Designing a minibinder against an Acholeplasmataceae restriction endonuclease

The site on this restriction endonuclease from an Acholeplasmataceae bacterium poses a problem of mixed chemistry. Its strands and helices present aromatic and aliphatic side chains alongside acidic and basic ones, so a binder has to cover greasy surface without stranding a charge away from water. All structures and outcomes here are computed predictions rather than laboratory measurements.

The target sequence is: MMDIIKKDKNLPLKLIKDLPVLPRPYARDIYLFSTHVAGTSHAEGIDGIVRGLKEGDELRFLREPENMHDELAIAVITKKDEKIGYVPRFDNPVFARLLDAGKLLFGKIKAMSKIGNWHKIEIDIYLRD

The starting binder, 92 residues long, is: NNRWVKRSLALFKALAFDKLKVRLGARSADLISMDSKQDGDKLTITAIFEYIDKDGKRWRVTMTANAVRDPEDPNYPPKGPLKLKYKPELLN

This is the structural model for those sequences.
Amino acid sequence: MMDIIKKDKNLPLKLIKDLPVLPRPYARDIYLFSTHVAGTSHAEGIDGIVRGLKEGDELRFLREPENMHDELAIAVITKKDEKIGYVPRFDNPVFARLLDAGKLLFGKIKAMSKIGNWHKIEIDIYLRD
Amino acid sequence: NNRWVKRSLALFKALAFDKLKVRLGARSADLISMDSKQDGDKLTITAIFEYIDKDGKRWRVTMTANAVRDPEDPNYPPKGPLKLKYKPELLN
């Protein structure tokens, strides 16, 4: 970013136009992992929430380090700030580590199905680099 | 094929793209290939990236890492930090 070209306040206009267009720090969505949302059966109002969700919807991840049952817990939150469950406990050690290191992770709904009364919500986890 | 391997690959990929951006100055990068070989509790991960730096130069880099499964919790990610080894090569 700051080292592409040091600006001289007298840099000629012709030189500026002849410089290659230097990229900004890139931002892209990098697929990391496929999993599901754990604990959807315990989410308040889950039936109504799921009716408003579709494949491709973006989901946020929020760390819950104060969670008394799992200090690595990661809540899965919709765009409407509705908690629908958690990243599965077995996956937390990797993804909590990445979140705590300041990485921008998000989810996308890959598939949704209902098995009995259970809402199975499959997600892909992405890194926004 | 087991979940700790998949988690290790996810961690490796996240760390590799971070190294490309932060240490190698990549303005864009492509994952060309990624392979792993498991031997008991050990996993060797190898990936090839091609990237373009801030000056527009094209590079190829092979990144490797070794991961070791925690024997007391085989479902957990690799024990300790995942150390990446790499040496970029300028392409013409």

The starting design lays its first helix across the target's Ile30, Leu32, Phe33, Val94, Phe95 and Leu98, while a binder loop around Asn75 to Pro77 meets the target's Phe90, Pro93 and Val94. Every substitution below is in the binder, and each trial is made on the running best and compared with it.

Trial 1 is L20V+A26F, and per the model, binding moves neither up nor down. The binder's Leu20, on the first helix, and Ala26, in a loop, only graze the target's Tyr26, and neither replacement finds a lasting contact. Both seem peripheral, and the starting design remains the running best.

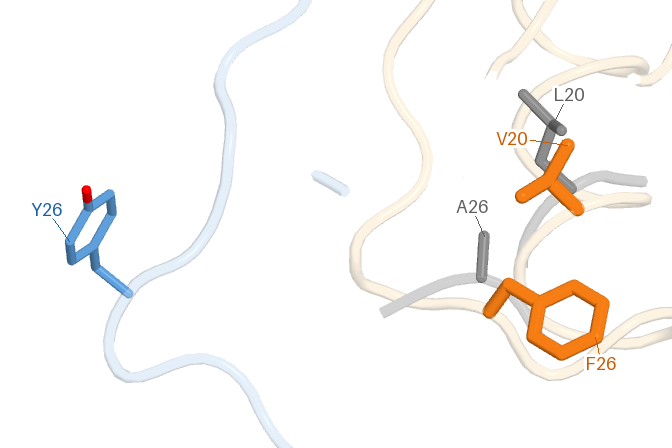
L20V and A26F near the target's Tyr26, with old side chains in gray, new ones in orange and target residues in blue. Here and below, any dashes link polar atoms that lie close in one sampled model; the description keeps to bonds found in a majority of the models.

In trial 2, the binder bearing D18Q+A29Y is predicted to stick far worse than the running best. Neutral Gln18 loses the salt bridge that Asp18 makes with the target's Lys103. On the binder's first strand, Tyr29 keeps the backbone hydrogen bond to the target's Arg28, packs against that residue and hydrogen-bonds to the target's Asp129. However, the binder shifts, and its Leu11 and Tyr76 lose contacts. The new interactions apparently cannot pay for the old ones.

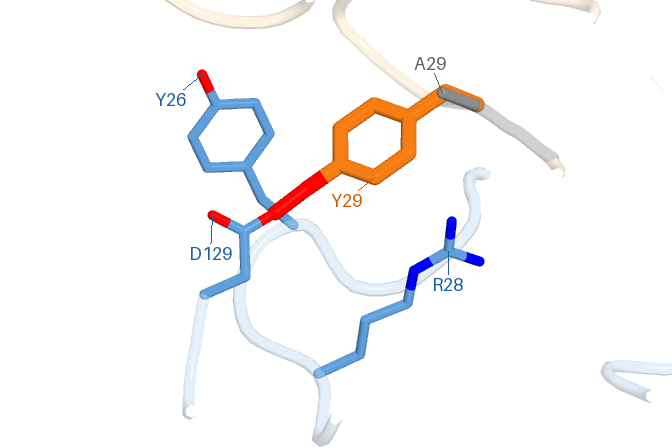
A29Y with the target's Tyr26, Arg28 and Asp129, the old binder laid onto the new pose.

Under R7I+N75M, trial 3, predicted binding is worse. The binder's Arg7, on the first helix, forms a salt bridge with the target's Asp91 and a hydrogen bond to the Phe90 backbone. Ile7 gives up both, though it packs against Phe33, Val94 and Phe95, and the binder's Arg3 and Ala10 slip off Phe33. Met75 touches Phe90 just as Asn75 does. The added hydrophobic surface may be too little to offset these losses.

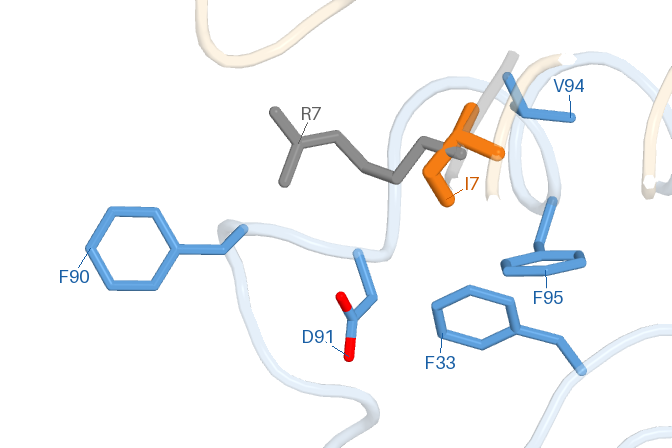
R7I among the target's Phe33, Phe90, Asp91, Val94 and Phe95.

Trial 4 makes R3Q+L11E, and modelled binding moves upward. The binder's Leu11 lies against the target's Val94, Arg97 and Leu98; Glu11 keeps the Val94 contact and forms a salt bridge with Arg97. Near the start of the helix, Gln3 gives up the bonds from Arg3 to the target's Thr35 and Asp91, and the binder repositions. Pairing an acid with Arg97 is a plausible source of the gain, though the two substitutions cannot be separated. Both are carried forward.

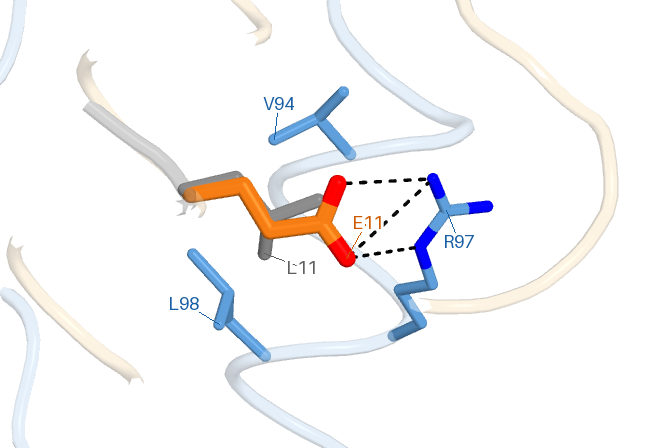
L11E with the target's Val94, Arg97 and Leu98, the old binder laid onto the new pose.

The binder bearing A10D+P78K, trial 5, is expected to stick far worse, and the model cannot place it reliably. The binder's Ala10 sits against the target's Leu32, Phe33 and Phe95, where a carboxylate would probably lose its water with no partner to compensate. Replacing Pro78 may also loosen the binder loop whose backbone now hydrogen-bonds to the target's Arg97.

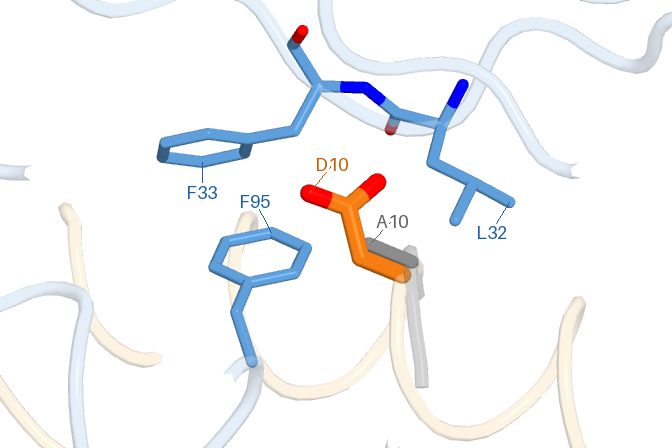
A10D against the target's Leu32, Phe33 and Phe95, the variant laid onto the earlier design's pose.

Under A14L+L31Q in trial 6, computed binding is far worse, with no dependable docking. The binder's Ala14 nestles against the target's Leu32 and Leu98, and leucine may be too large for the gap. The binder's Leu31, on a strand, has no regular target contact, so any harm from glutamine there would presumably come through the binder's own fold.

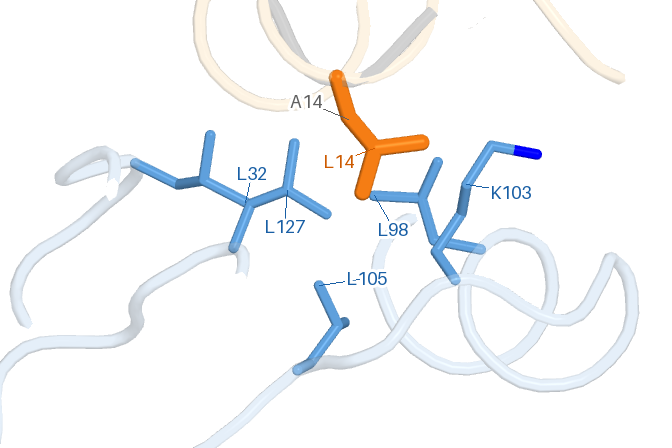
A14L near the target's Leu32, Leu98 and Leu127, the variant laid onto the earlier design's pose.

Trial 7 is R7L+F17Y, and per the model, binding moves sharply upward. Leu7 loses the polar bonds of arginine but packs against the target's Phe33, Phe90, Asp91, Val94 and Phe95. Tyr17 keeps the contact of Phe17 with the target's Ile30 and leaves Tyr26. As the binder resettles, its Gln3 reaches Phe90 and hydrogen-bonds to Asp91, and its Pro78 meets Val94. Leucine may fill this hollow better than the beta-branched isoleucine of trial 3, although the background and accompanying substitution differ. Both substitutions join the running best.

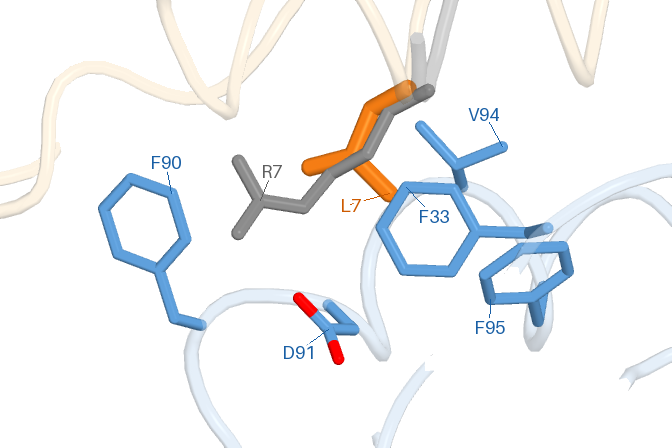
R7L among the target's Phe33, Phe90, Asp91, Val94 and Phe95.

In trial 8, the binder bearing K79E+G80S is predicted to stick worse. Both loop positions start out just brushing the target's Arg97. Glu79 forms no salt bridge despite its complementary charge, and while Ser80 gains a backbone hydrogen bond to Arg97, the binder's Pro78 comes off Val94. Losing a flexible glycine may reshape the loop unfavorably.

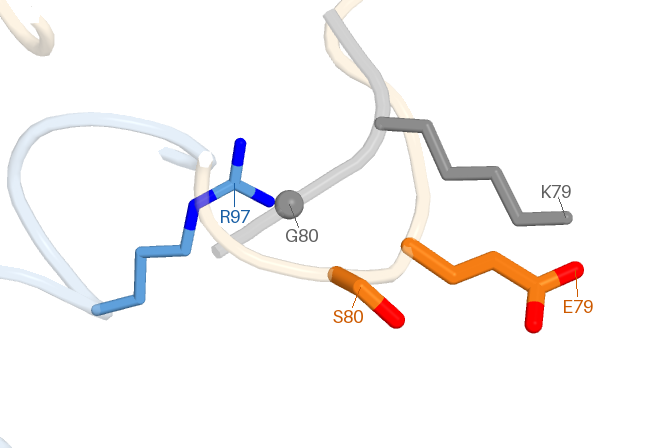
K79E and G80S beside the target's Arg97.

Under K6T+L20N, trial 9, modelled binding is far worse, and no convincing complex emerges. The binder's Lys6 rests on the target's Phe33, which short threonine might not reach. Position 20 has no stable target contact, but threonine and asparagine both favor helices less than the residues they replace, so the binding helix itself may suffer.

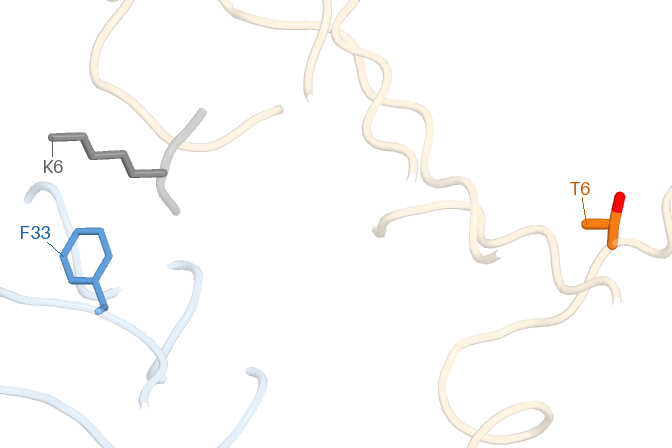
K6T beside the target's Phe33, the variant laid onto the earlier design's pose.

After W4M+L20F in trial 10, predicted binding moves downward. Met4 packs on the target's Phe90, which Trp4 only skims, while Phe20 remains off the interface. The binder shifts so that its Tyr17 hydrogen-bonds to the target's Arg28 and Asp129. In exchange, its Ala14 leaves Leu32, its Asp18 stops packing on Lys103 and its Asn75 leaves Phe90, which looks like a poor trade.

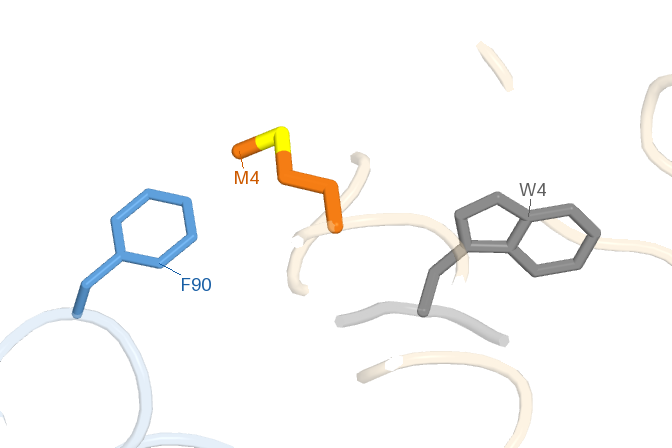
W4M beside the target's Phe90, the old binder laid onto the new pose.

The binder bearing E11L+K13F, trial 11, is expected to stick far worse, and its placement is uncertain. Restoring Leu11 removes the salt bridge to the target's Arg97. The binder's Lys13 lays its chain over the target's Ile30 and Leu32 and hydrogen-bonds to the Tyr31 backbone, a bond the phenylalanine ring cannot make. Since the starting design docks with Leu11, Phe13 is the likelier cause of the lost pose.

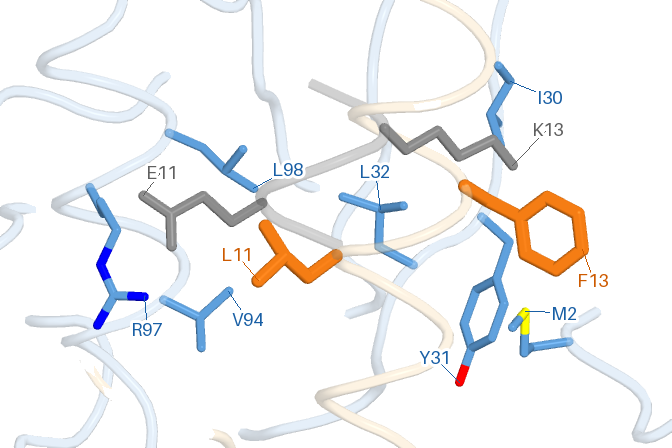
E11L and K13F with the target's Ile30, Tyr31, Leu32, Val94 and Arg97.

Under A14V+S28V, trial 12, computed binding is worse. Val14 keeps alanine's contacts with the target's Leu32 and Leu98 and adds Lys103 and Leu127, but the binder is displaced. On the binder's strand, Val28 loses serine's faint touch on the target's Tyr26. Touching more residues need not mean fitting better, and even valine may crowd position 14.

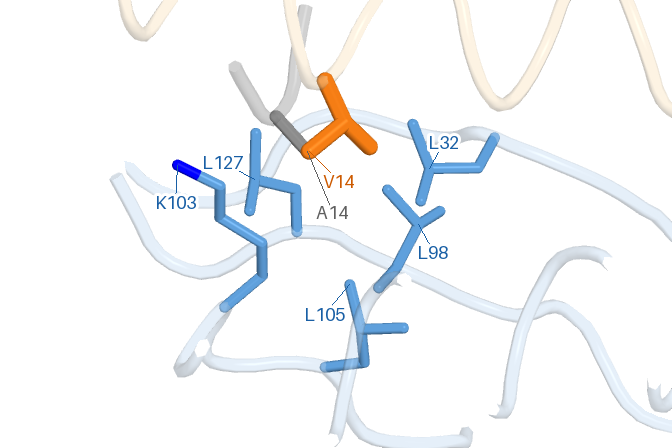
A14V among the target's Leu32, Leu98, Lys103 and Leu127.

Trial 13 makes A14Y+K21R, and per the model, binding falls steeply, leaving no trustworthy pose. Tyrosine puts a whole ring into the space alanine occupies against the target's Leu32 and Leu98, which suggests a clash. Arg21 also replaces a lysine that hydrogen-bonds to the backbone of the target's Asp129, so either substitution could contribute.

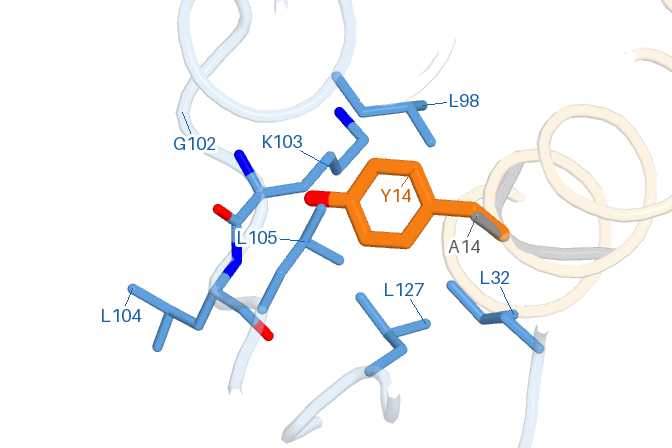
A14Y near the target's Leu32, Leu98 and Lys103, the variant laid onto the earlier design's pose.

In trial 14, the binder bearing L7K+A14K is predicted to stick far worse and finds no settled position. Both lysines would bring charge into largely hydrophobic surroundings, one by the target's Phe33 and Phe95, the other by Leu32 and Leu98. Earlier designs dock with arginine at position 7, so positive charge there is unlikely to be the whole explanation.

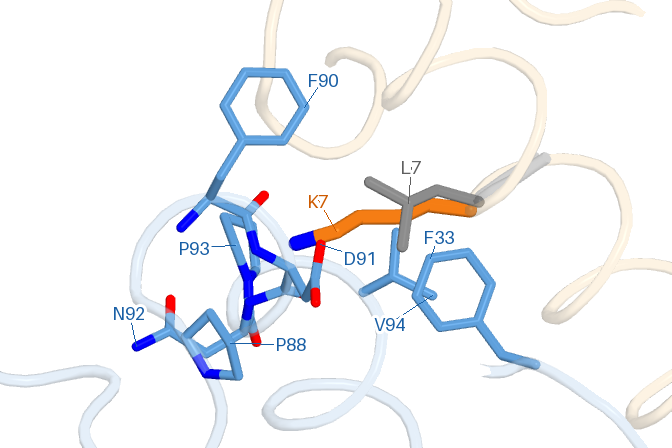
L7K near the target's Phe33, Phe90, Asp91 and Val94, the variant laid onto the earlier design's pose.

Under K21R+P78E, trial 15, modelled binding is far worse. Arg21 swaps the hydrogen bond to the target's Asp129 backbone for one to Tyr26 and packs on both. Glu78 loses proline's contact with the target's Val94 and its backbone bond to Arg97, without forming a salt bridge. The binder moves, its loop contacts rearrange and its Leu7 leaves Phe90. As in trial 5, proline's rigidity may be missed.

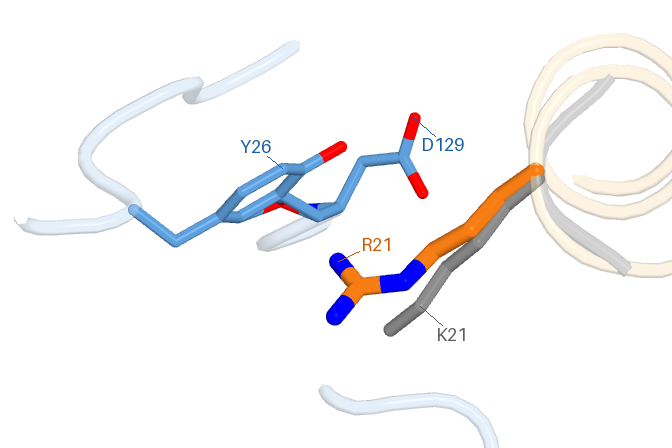
K21R with the target's Tyr26 and Asp129, the old binder laid onto the new pose.

After K13F+R27F in trial 16, predicted binding moves far downward. Phe13 retains none of lysine's contacts with the target's Ile30, Tyr31 and Leu32, and the pose changes. The binder's Arg27 only grazes the target's Tyr26, and Phe27 does not engage it. Glu11 keeps hold of the target's Arg97 here, which strengthens the suspicion that Lys13 matters in its own right.

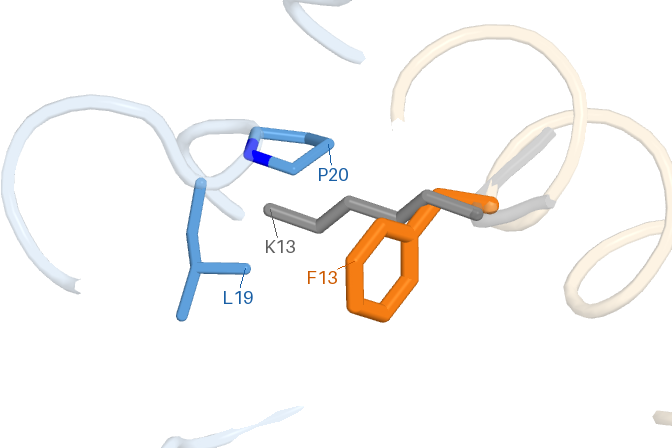
K13F with the target's Leu19 and Pro20, the old binder laid onto the new pose.

The binder bearing Q3I+L15D, trial 17, is expected to stick worse. Ile3 still packs on the target's Phe90 but cannot hydrogen-bond to Asp91. Asp15 exchanges leucine's packing on the target's Leu98 for a salt bridge with Lys103, which the binder's Ala14 now also touches. That bridge may add little, since the binder's Asp18 already pairs with the same lysine.

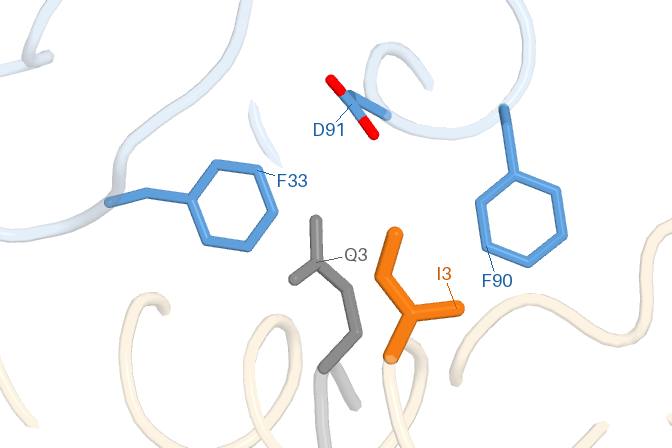
Q3I with the target's Phe33, Phe90 and Asp91.

Under K13L+P77I, trial 18, computed binding is far worse. Leu13 only brushes the target's Tyr31 and Leu32, losing the backbone hydrogen bond, and the binder shifts. Ile77 packs on the target's Pro93 as Pro77 does. Like phenylalanine, leucine appears unable to replace a side chain that offers both a greasy stem and a polar tip.

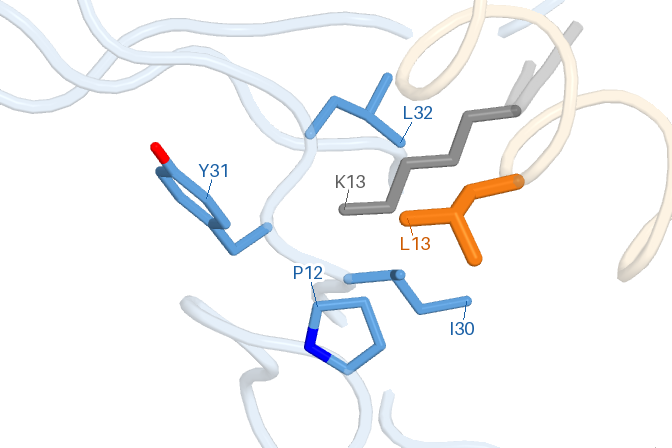
K13L with the target's Ile30, Tyr31 and Leu32.

The best design overall is the one from trial 7, carrying R3Q+R7L+L11E+F17Y. It is predicted to bind far better than the start, and the model is confident of its interface. Its sequence is: NNQWVKLSLAEFKALAYDKLKVRLGARSADLISMDSKQDGDKLTITAIFEYIDKDGKRWRVTMTANAVRDPEDPNYPPKGPLKLKYKPELLN

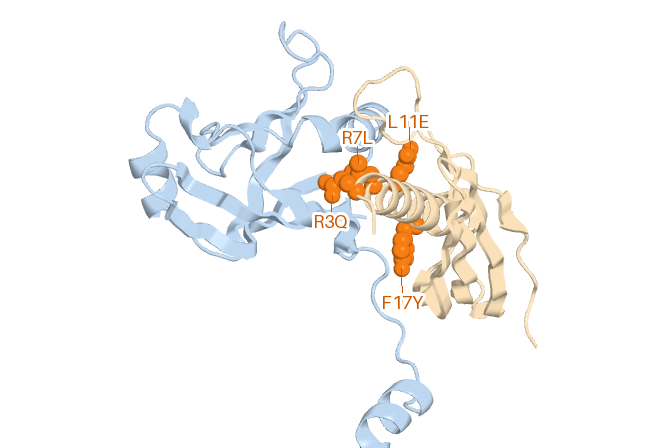
The final complex, with the target pale blue, the binder pale orange and side chains that differ from the start as orange spheres.

Because the substitutions come in pairs, the preferences at single positions are inferences. The predictions favor a helix with a close-fitting hydrophobic face: leucine at binder position 7 against the target's Phe33, Val94 and Phe95, alanine at 10 and 14 over the target's Leu32 and its neighbors, and leucine at 15 on Leu98. Along that face they favor Lys6 resting on the target's Phe33, an aromatic residue at 17 on Ile30, and Lys13 spanning Ile30 and Leu32 to reach the Tyr31 backbone.

Around the rim, they favor polar partners, with the binder's Gln3, Glu11, Asp18 and Lys21 meeting the target's Asp91, Arg97, Lys103 and Asp129 backbone, respectively. They also favor keeping the binder loop, with Asn75 on the target's Phe90 and prolines 77 and 78 on Pro93 and Val94. They disfavor anything larger than alanine at 14, an acid at 10, a purely hydrophobic residue at 13, a charged replacement for Pro78, and new peripheral contacts that come at the cost of the helix's central fit.